The target is a Tat pathway signal sequence domain protein from Coriobacteriales. The site spans a strand near its N-terminus, a helix bearing acidic side chains, and a strand-and-loop segment with hydrophobic residues.

Target sequence: MGNLTRRNFVLGSLGVASMFGLAACGGNATTESQELSQEEMLEQAEELDLEAFHEMDSENEAKAKQEYDGKIFRCTAIIGDINPTYVRVGQVILGQFCNTLCVELSEDELASLSKEQEITVCGKFQYVQVESRLVDAFIVE

The binder is a nanobody with this starting sequence: EVQLVESGGGLVQAGGSLRLFCAASGFTFSTVVFAWLRQAPGKRREWVAMIFKSGSTIYADSVKDRFTISRDNAKNTVSLQMNSLKPEDTAIYFCAAEKLINPERGLYEDHWGQGTQVTVSS

Structure prediction before any mutation:
Amino acid sequence: MGNLTRRNFVLGSLGVASMFGLAACGGNATTESQELSQEEMLEQAEELDLEAFHEMDSENEAKAKQEYDGKIFRCTAIIGDINPTYVRVGQVILGQFCNTLCVELSEDELASLSKEQEITVCGKFQYVQVESRLVDAFIVE
Amino acid sequence: EVQLVESGGGLVQAGGSLRLFCAASGFTFSTVVFAWLRQAPGKRREWVAMIFKSGSTIYADSVKDRFTISRDNAKNTVSLQMNSLKPEDTAIYFCAAEKLINPERGLYEDHWGQGTQVTVSS
């Protein structure tokens, strides 16, 4: 008897109005940040295959860092532990939460999350040997 | 049609060893993941060990360094070597597998065996 599960589901969601890095500037009226907007990040984003990343990382950490670090990804995953500054997301495979990634989100975004629900996020991959993360990340509506 | 059949269960004294086997049929050797899970009386089914197509393995903390999962793709078998057994390892042990059905939609199909009883006497 087989049960179906779904991973790596991607539906495009655009038009998020929040401006990443909009810490505008009180004191520096003539200097502007050159950071990507959320819309620009979504246009650049590749789909992150968590199983593929973790498989490469287990075989060759240097290659995994070279292939993933610094790239912008969109990732659909299951919410695990929710912390004050990040959420751990991953896949549920045969009932086990694995292939995890930390996602740094705003305090308000983190407070809105519920464990075990599906989430889609976009952010910049930061390779960390212990547990990699998406930084500058936001929830994709 | 996928079938998973466990064997090798039985009664063993604490500190002993046991090897479980899972014979898989209706699969190709490209099945993505095999796992062992267990269910003790009155408890929820819990994950024990998992082995990916690449050969990478992960283990529950409670069995790490005592249990070893392995797969033989040529024989379509998965085994669980259980050493230093404790009474708390007493459970029905289930073999499970995940098969990729539709890569574009990320759909997988999970399959379960009927289980084999392991009893560890104190």
């Amino acid at each position: 008897m087989g049960n179906l599960t779904r991973r790596n589901f991607v539906l495009g969601s655009l038009g998020v109005a929040s401006m990443f890095g909009l810490a505008a500037c009180g004191g520096n009226a003539t200097t502007e940040s050159q950071e990507l907007s959320q819309e620009e990040m979504l246009e650049q984003a590749e789909e992150l295959d968590l199983e593929a990343f973790h498989e490469m990382d287990s075989e060759n950490e240097a290659k995994a860092k070279q292939e993933y670090d610094g790239k912008i990804f969109r990732c659909t995953a299951i919410i695990g532990d929710i912390n004050p500054t990040y959420v751990r997301v991953g896949q549920v495979i045969l009932g086990q939460f694995c292939n995890t990634l930390c996602v740094e989100l705003s305090e308000d975004e983190l407070a809105s999350l519920s464990k075990e629900q599906e989430i889609t996020v976009c952010g910049k991959f930061q390779y960390v040997q212990v547990e990699s993360r998406l930084v500058d990340a936001f929830i994709v509506e | 049609e996928v079938q998973l059949v466990e064997s090798g269960g039985g009664l063993v004294q604490a500190g002993g060893s046991l090897r479980l086997f899972c014979a898989a049929s209706g699969f190709t050797f490209s099945t993505v993941v095999f796992a062992w899970l267990r269910q003790a009386p009155g408890k929820r089914r819990e994950w024990v060990a998992m082995i990916f197509k690449s050969g990478s393995t992960i283990y529950a903390d409670s069995v790490k360094d005592r249990f070893t999962i392995s797969r033989d793709n040529a024989k379509n078998t998965v085994s669980l070597q259980m050493n230093s057994l404790k009474p708390e390892d007493t459970a029905i042990y289930f073999c499970a597998a995940e098969k990729l059905i539709n890569p574009e939609r990320g759909l997988y199909e999970d399959h379960w065996g009927q289980g084999t009883q392991v009893t560890v006497s104190s």

All structures and outcomes here are computed predictions, untested by experiment. Numbering is sequential along each chain rather than by an antibody scheme. Each round makes substitutions in the reference, the best nanobody so far, and is judged against it.

Q: The binder's Phe34, in CDR1, only grazes target Leu94, while Glu109, in CDR3, lies against target Gly2 and Leu4. What does F34Y/E109H do?

A: The pair is predicted to destabilize the complex and is dropped. The variant cannot be placed reliably on the target, and neither substitution can be blamed alone.

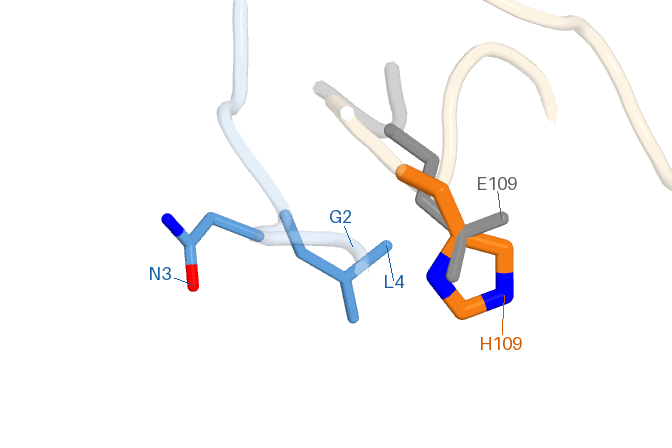
E109H laid onto the reference pose near target Gly2, Asn3 and Leu4, with the old side chain gray, the new one orange and target residues blue. Each close-up shows one of several predicted models, with close polar atoms joined by dashes; the text follows the consensus of the predictions, so the two can differ.

Q: Gly106 in CDR3 shares a backbone hydrogen bond with target Arg7. How does G106E fare?

A: The predicted effect is negative, and the reference stands. No dependable pose emerges, but a long, acidic side chain may suit this part of the loop poorly.

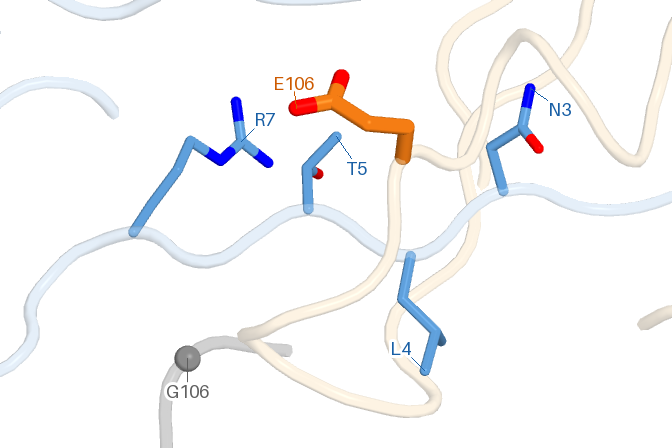
G106E laid onto the reference pose, with target Asn3, Leu4, Thr5 and Arg7.

Q: Asp110 in CDR3 pairs its backbone with that of target Asn3 and touches target Leu94. What follows from D110T?

A: The variant is predicted to bind more weakly and is set aside. Its placement is uncertain, though threonine's branching close to the backbone might disturb the pairing.

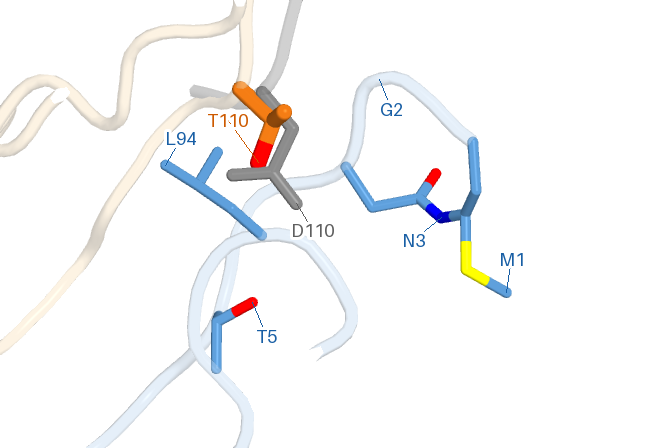
D110T with target residues including Asn3, Thr5 and Leu94.

Q: Tyr108 in CDR3 pairs with the backbone of target Thr5, and both rests against and hydrogen-bonds to target Arg7. What happens with Y108L?

A: The modelled interface deteriorates, so tyrosine stays. The new contacts cannot be read with confidence. Leucine lacks both the hydroxyl and the flat ring, which probably suit the arginine.

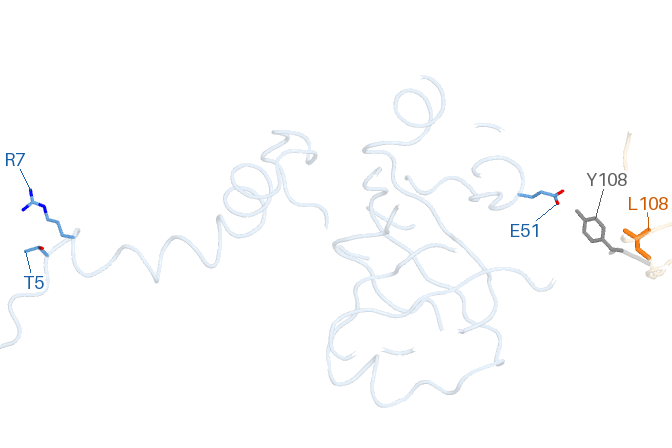
Y108L with target Thr5, Arg7 and Glu51.

Q: Glu98 in CDR3 forms a salt bridge with target Arg7 and contacts target Leu94. What is the effect of E98V?

A: It is predicted to destabilize the complex and is not kept. No trustworthy pose results. Valine cannot form a salt bridge, and losing that charge pairing is the likely cost.

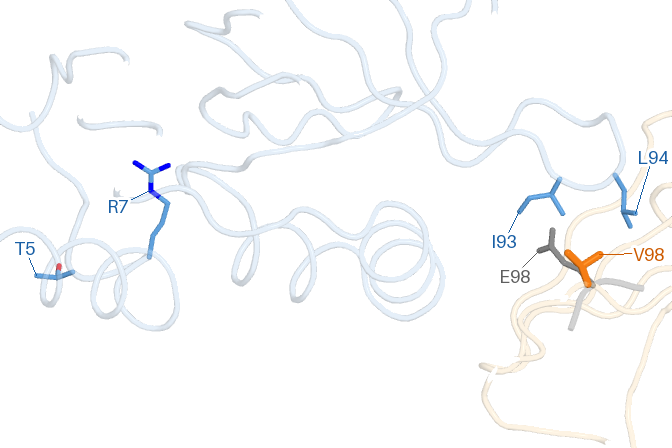
E98V with target Thr5, Arg7, Ile93 and Leu94.

Q: Ser54 in CDR2 sits against Glu55 of the target helix. What does S54G do?

A: The modelled interface improves, and this variant becomes the reference. The Gly54 backbone hydrogen-bonds to target Glu55, as does binder Ser56, and binder Phe52 now meets target Glu51. Glycine's small size and flexibility may let CDR2 settle against the helix.

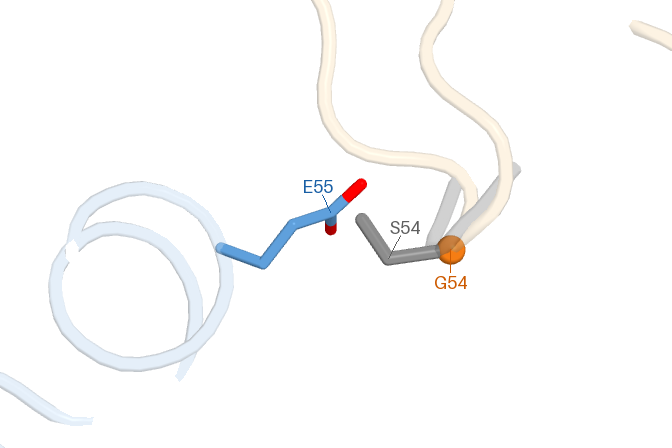
S54G beside target Glu55, with the old binder laid onto the new pose.

Q: In this reference, binder Gly106 retains its backbone bond to target Arg7, and its neighbour Leu107 touches target Leu4. How does G106N/L107E compare?

A: The predicted effect is neutral, and the pair is not adopted. Neither new residue keeps a consistent hold on the target, which suggests that the old contacts are dispensable.

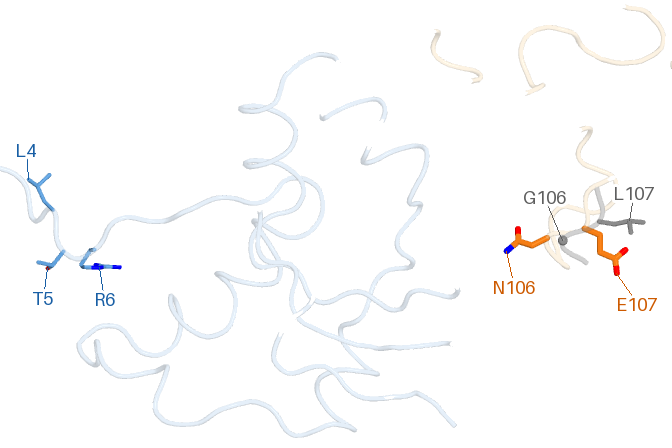
G106N/L107E with target Leu4, Thr5 and Arg6.

Q: With Gly54 in place and binder Gly106 still bonded to target Arg7, what does G106E do?

A: The variant is predicted to bind more weakly and is discarded. Glu106 finds no lasting target contact. The previous round lost the same bond without penalty, so glutamate's charge or length is a likelier cause than the missing bond.

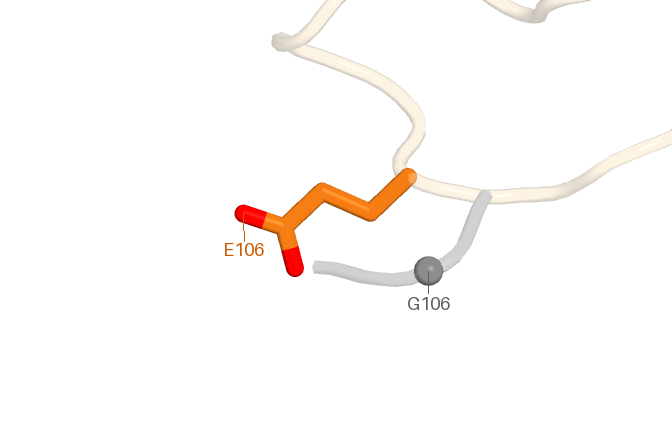
G106E, with the old binder laid onto the new pose and no target residue near enough to draw.

Q: Ala35 in CDR1 just brushes target Leu94, while Phe52 in CDR2 lies against target Glu51, Cys98 and Asn99. What comes of A35L/F52M?

A: The modelled interface deteriorates sharply, and the reference stands. There is no reliable pose to inspect. Leucine may crowd a tight space, or methionine may replace the ring poorly, but this round cannot separate the two.

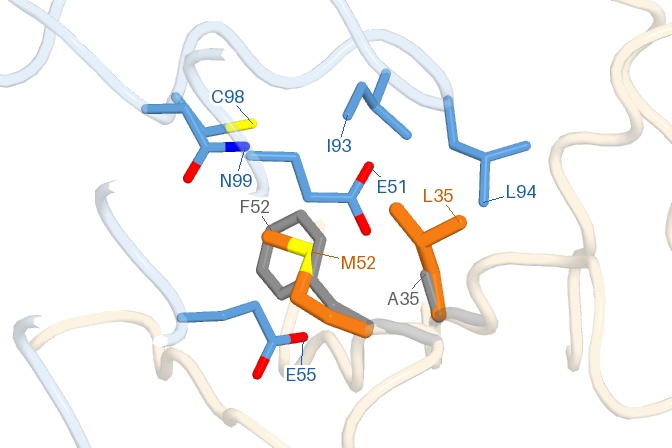
A35L/F52M laid onto the reference pose, with target residues including Glu51, Leu94, Cys98 and Asn99.

Q: Ser56 in CDR2 hydrogen-bonds to target Glu55 through backbone and side chain, and binder Asp110 engages target Asn3 and Leu94. What about S56D/D110G?

A: The predicted effect is strongly negative, so neither is kept. The binder's position becomes uncertain. Asp56 could repel target Glu55, and Gly110 could loosen the paired CDR3 backbone. Either or both may be responsible.

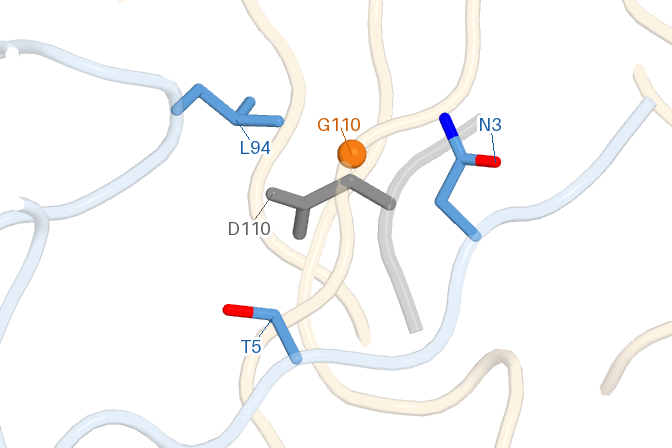
D110G laid onto the reference pose, with target Asn3, Thr5 and Leu94.

Q: Val33 in CDR1 makes a hydrophobic contact with target Ile93. How does V33I fare?

A: Predicted binding is about the same, and valine stays. Isoleucine keeps that contact and also reaches target Glu51, apparently to little benefit.

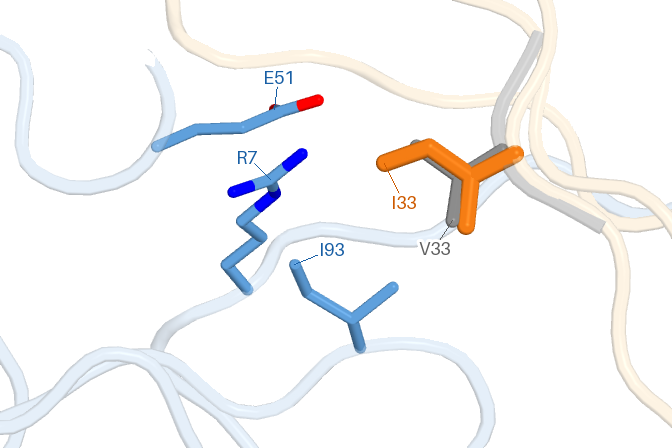
V33I with target Arg7, Glu51 and Ile93.

Q: Binder Ser56 still hydrogen-bonds to target Glu55. What happens with S56Y?

A: The variant is predicted to bind more tightly and becomes the reference. Tyr56 lies along target His54, Glu55 and Ser58 and hydrogen-bonds to target Asn99. Binder Ile58 takes over from Phe52 against target Cys98, while Gly54 loses its bond to the helix. The ring's broad coverage and reach probably outweigh the hydrogen bonds given up.

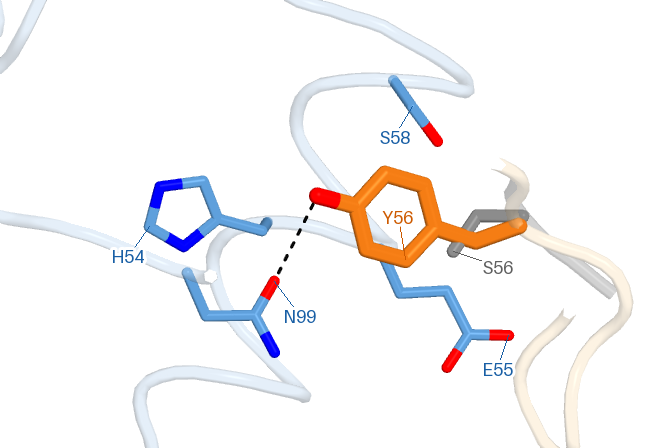
S56Y with target His54, Glu55, Ser58 and Asn99.

Q: Binder Asp110 continues to pair with target Asn3 and touch target Leu94. What does D110S do?

A: The modelled interface is comparable, and the reference is unchanged. Serine preserves the backbone pairing and adds a hydrogen bond to the Asn3 backbone, but leaves Leu94. Binder Leu107 gains contact with target Arg6. Given the threonine result, an unbranched shape near the backbone may matter more here than charge.

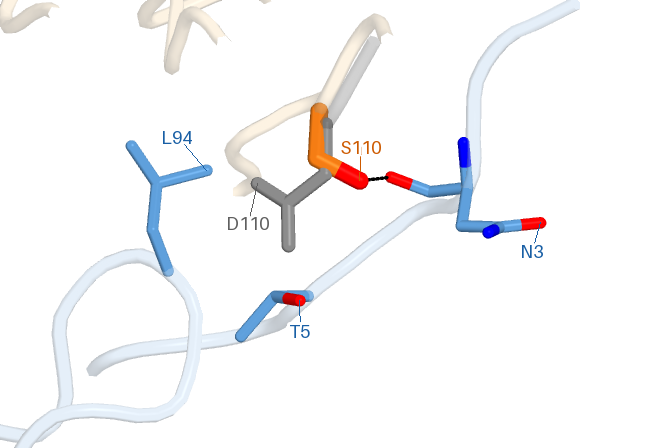
D110S with target Asn3, Thr5 and Leu94.

Q: Binder Gly106 bonds to the backbone of target Arg7. What is the effect of G106N alone?

A: Predicted stability hardly moves, and glycine is retained. Asn106 has no persistent target contact, which again suggests that this bond can be spared.

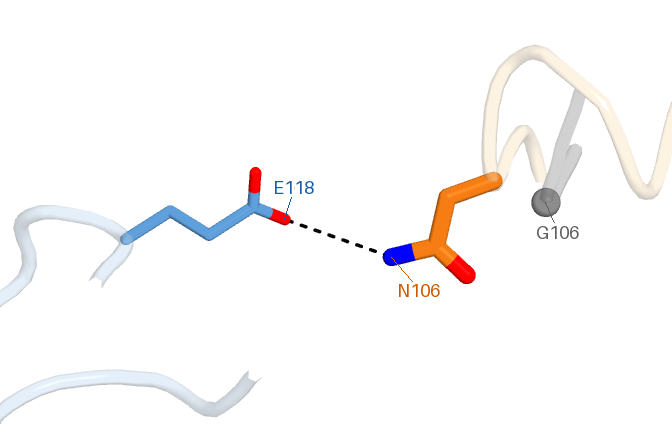
G106N with target Glu118, the old binder laid onto the new pose.

Q: Binder Tyr56 covers target His54, Glu55 and Ser58 and bonds to target Asn99. What follows from Y56T?

A: It is predicted to destabilize the complex, so tyrosine remains. Threonine bonds to Glu55 and touches Ser58 but misses His54 and Asn99. Binder Gly54 regains its bond to the helix, Phe52 trades target Ile93 for Cys98, and Ile58 loses that cysteine. This resembles the serine arrangement and supports the idea that the ring's reach matters.

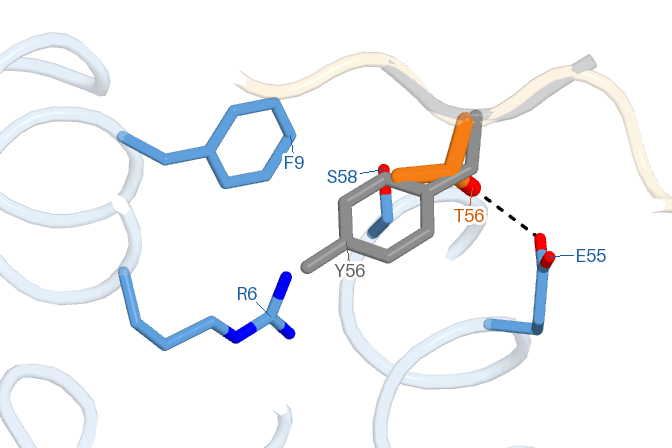
Y56T with target Arg6, Phe9, Glu55 and Ser58, the old binder laid onto the new pose.

Q: Val32 in CDR1 has no regular contact with the target, while the backbone of Arg105 in CDR3 hydrogen-bonds to target Arg6. How does V32A/R105K fare?

A: The pair is predicted to stabilize the complex and is carried into the reference. Ala32 still makes no consistent contact, Lys105 only skims target Arg6 and Arg7, and binder Leu107 now rests on Arg6. That gain also accompanied D110S without benefit, so the contacts do not explain the result, and neither substitution can be credited alone.

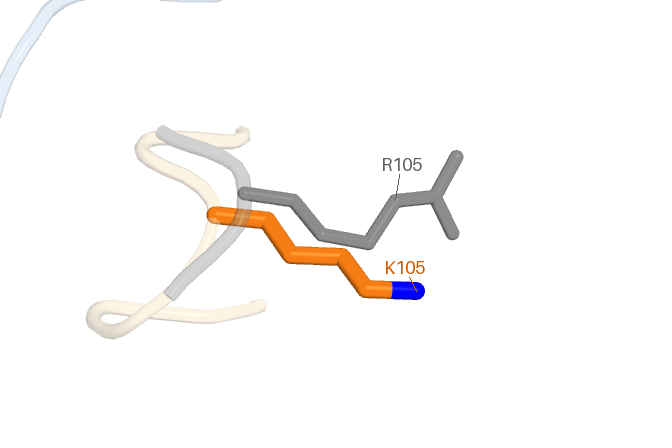
R105K, with no target residue near enough to draw.

Q: Binder Val33, now next to Ala32, still touches target Ile93. What does V33I do in this setting?

A: The predicted effect is neutral, and the reference holds. Isoleucine meets the same Ile93, so either branched hydrophobic side chain seems adequate.

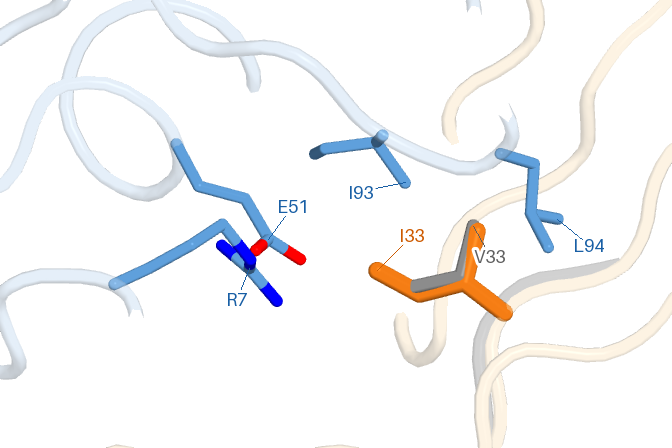
V33I with target Arg7, Glu51, Ile93 and Leu94.

The best design overall carries V32A/S54G/S56Y/R105K. It is predicted to bind far more tightly than the start, with moderate confidence in its modelled interface.

Its sequence: EVQLVESGGGLVQAGGSLRLFCAASGFTFSTAVFAWLRQAPGKRREWVAMIFKGGYTIYADSVKDRFTISRDNAKNTVSLQMNSLKPEDTAIYFCAAEKLINPEKGLYEDHWGQGTQVTVSS

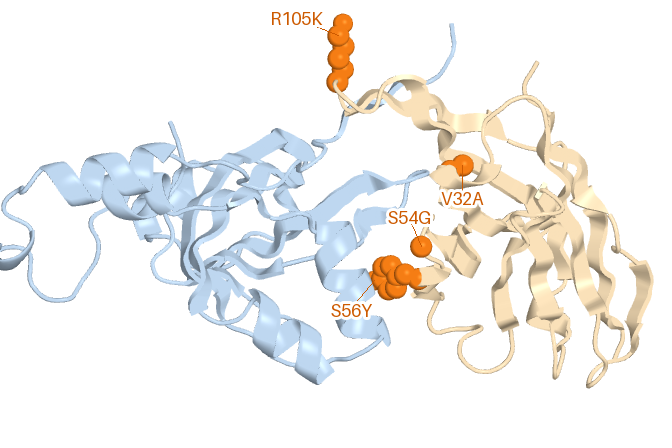
The whole final complex, with the target pale blue, the binder pale orange and side chains that differ from the start as orange spheres.

Against this target, the predictions favor a CDR3 that runs along the N-terminal strand, with binder Tyr108 and Asp110 pairing with the backbones of target Thr5 and Asn3. They favor tyrosine at 108 and glutamate at 98 to meet target Arg7, and accept aspartate or serine at 110. Target Ile93, Leu94 and Gln96 are covered largely by binder Val33, Trp47, Met50, Phe52 and Ala96, with isoleucine serving equally at 33. Facing the helix, the preferred CDR2 has glycine at 54 and a large aromatic tyrosine at 56. Ala32 and Lys105 are supported only as a pair.

The predictions argue against valine at 98, glutamate at 106, leucine at 108, and threonine at 110 or in place of Tyr56. They also disfavor F34Y/E109H and, much more strongly, A35L/F52M and S56D/D110G, each judged only as a combination.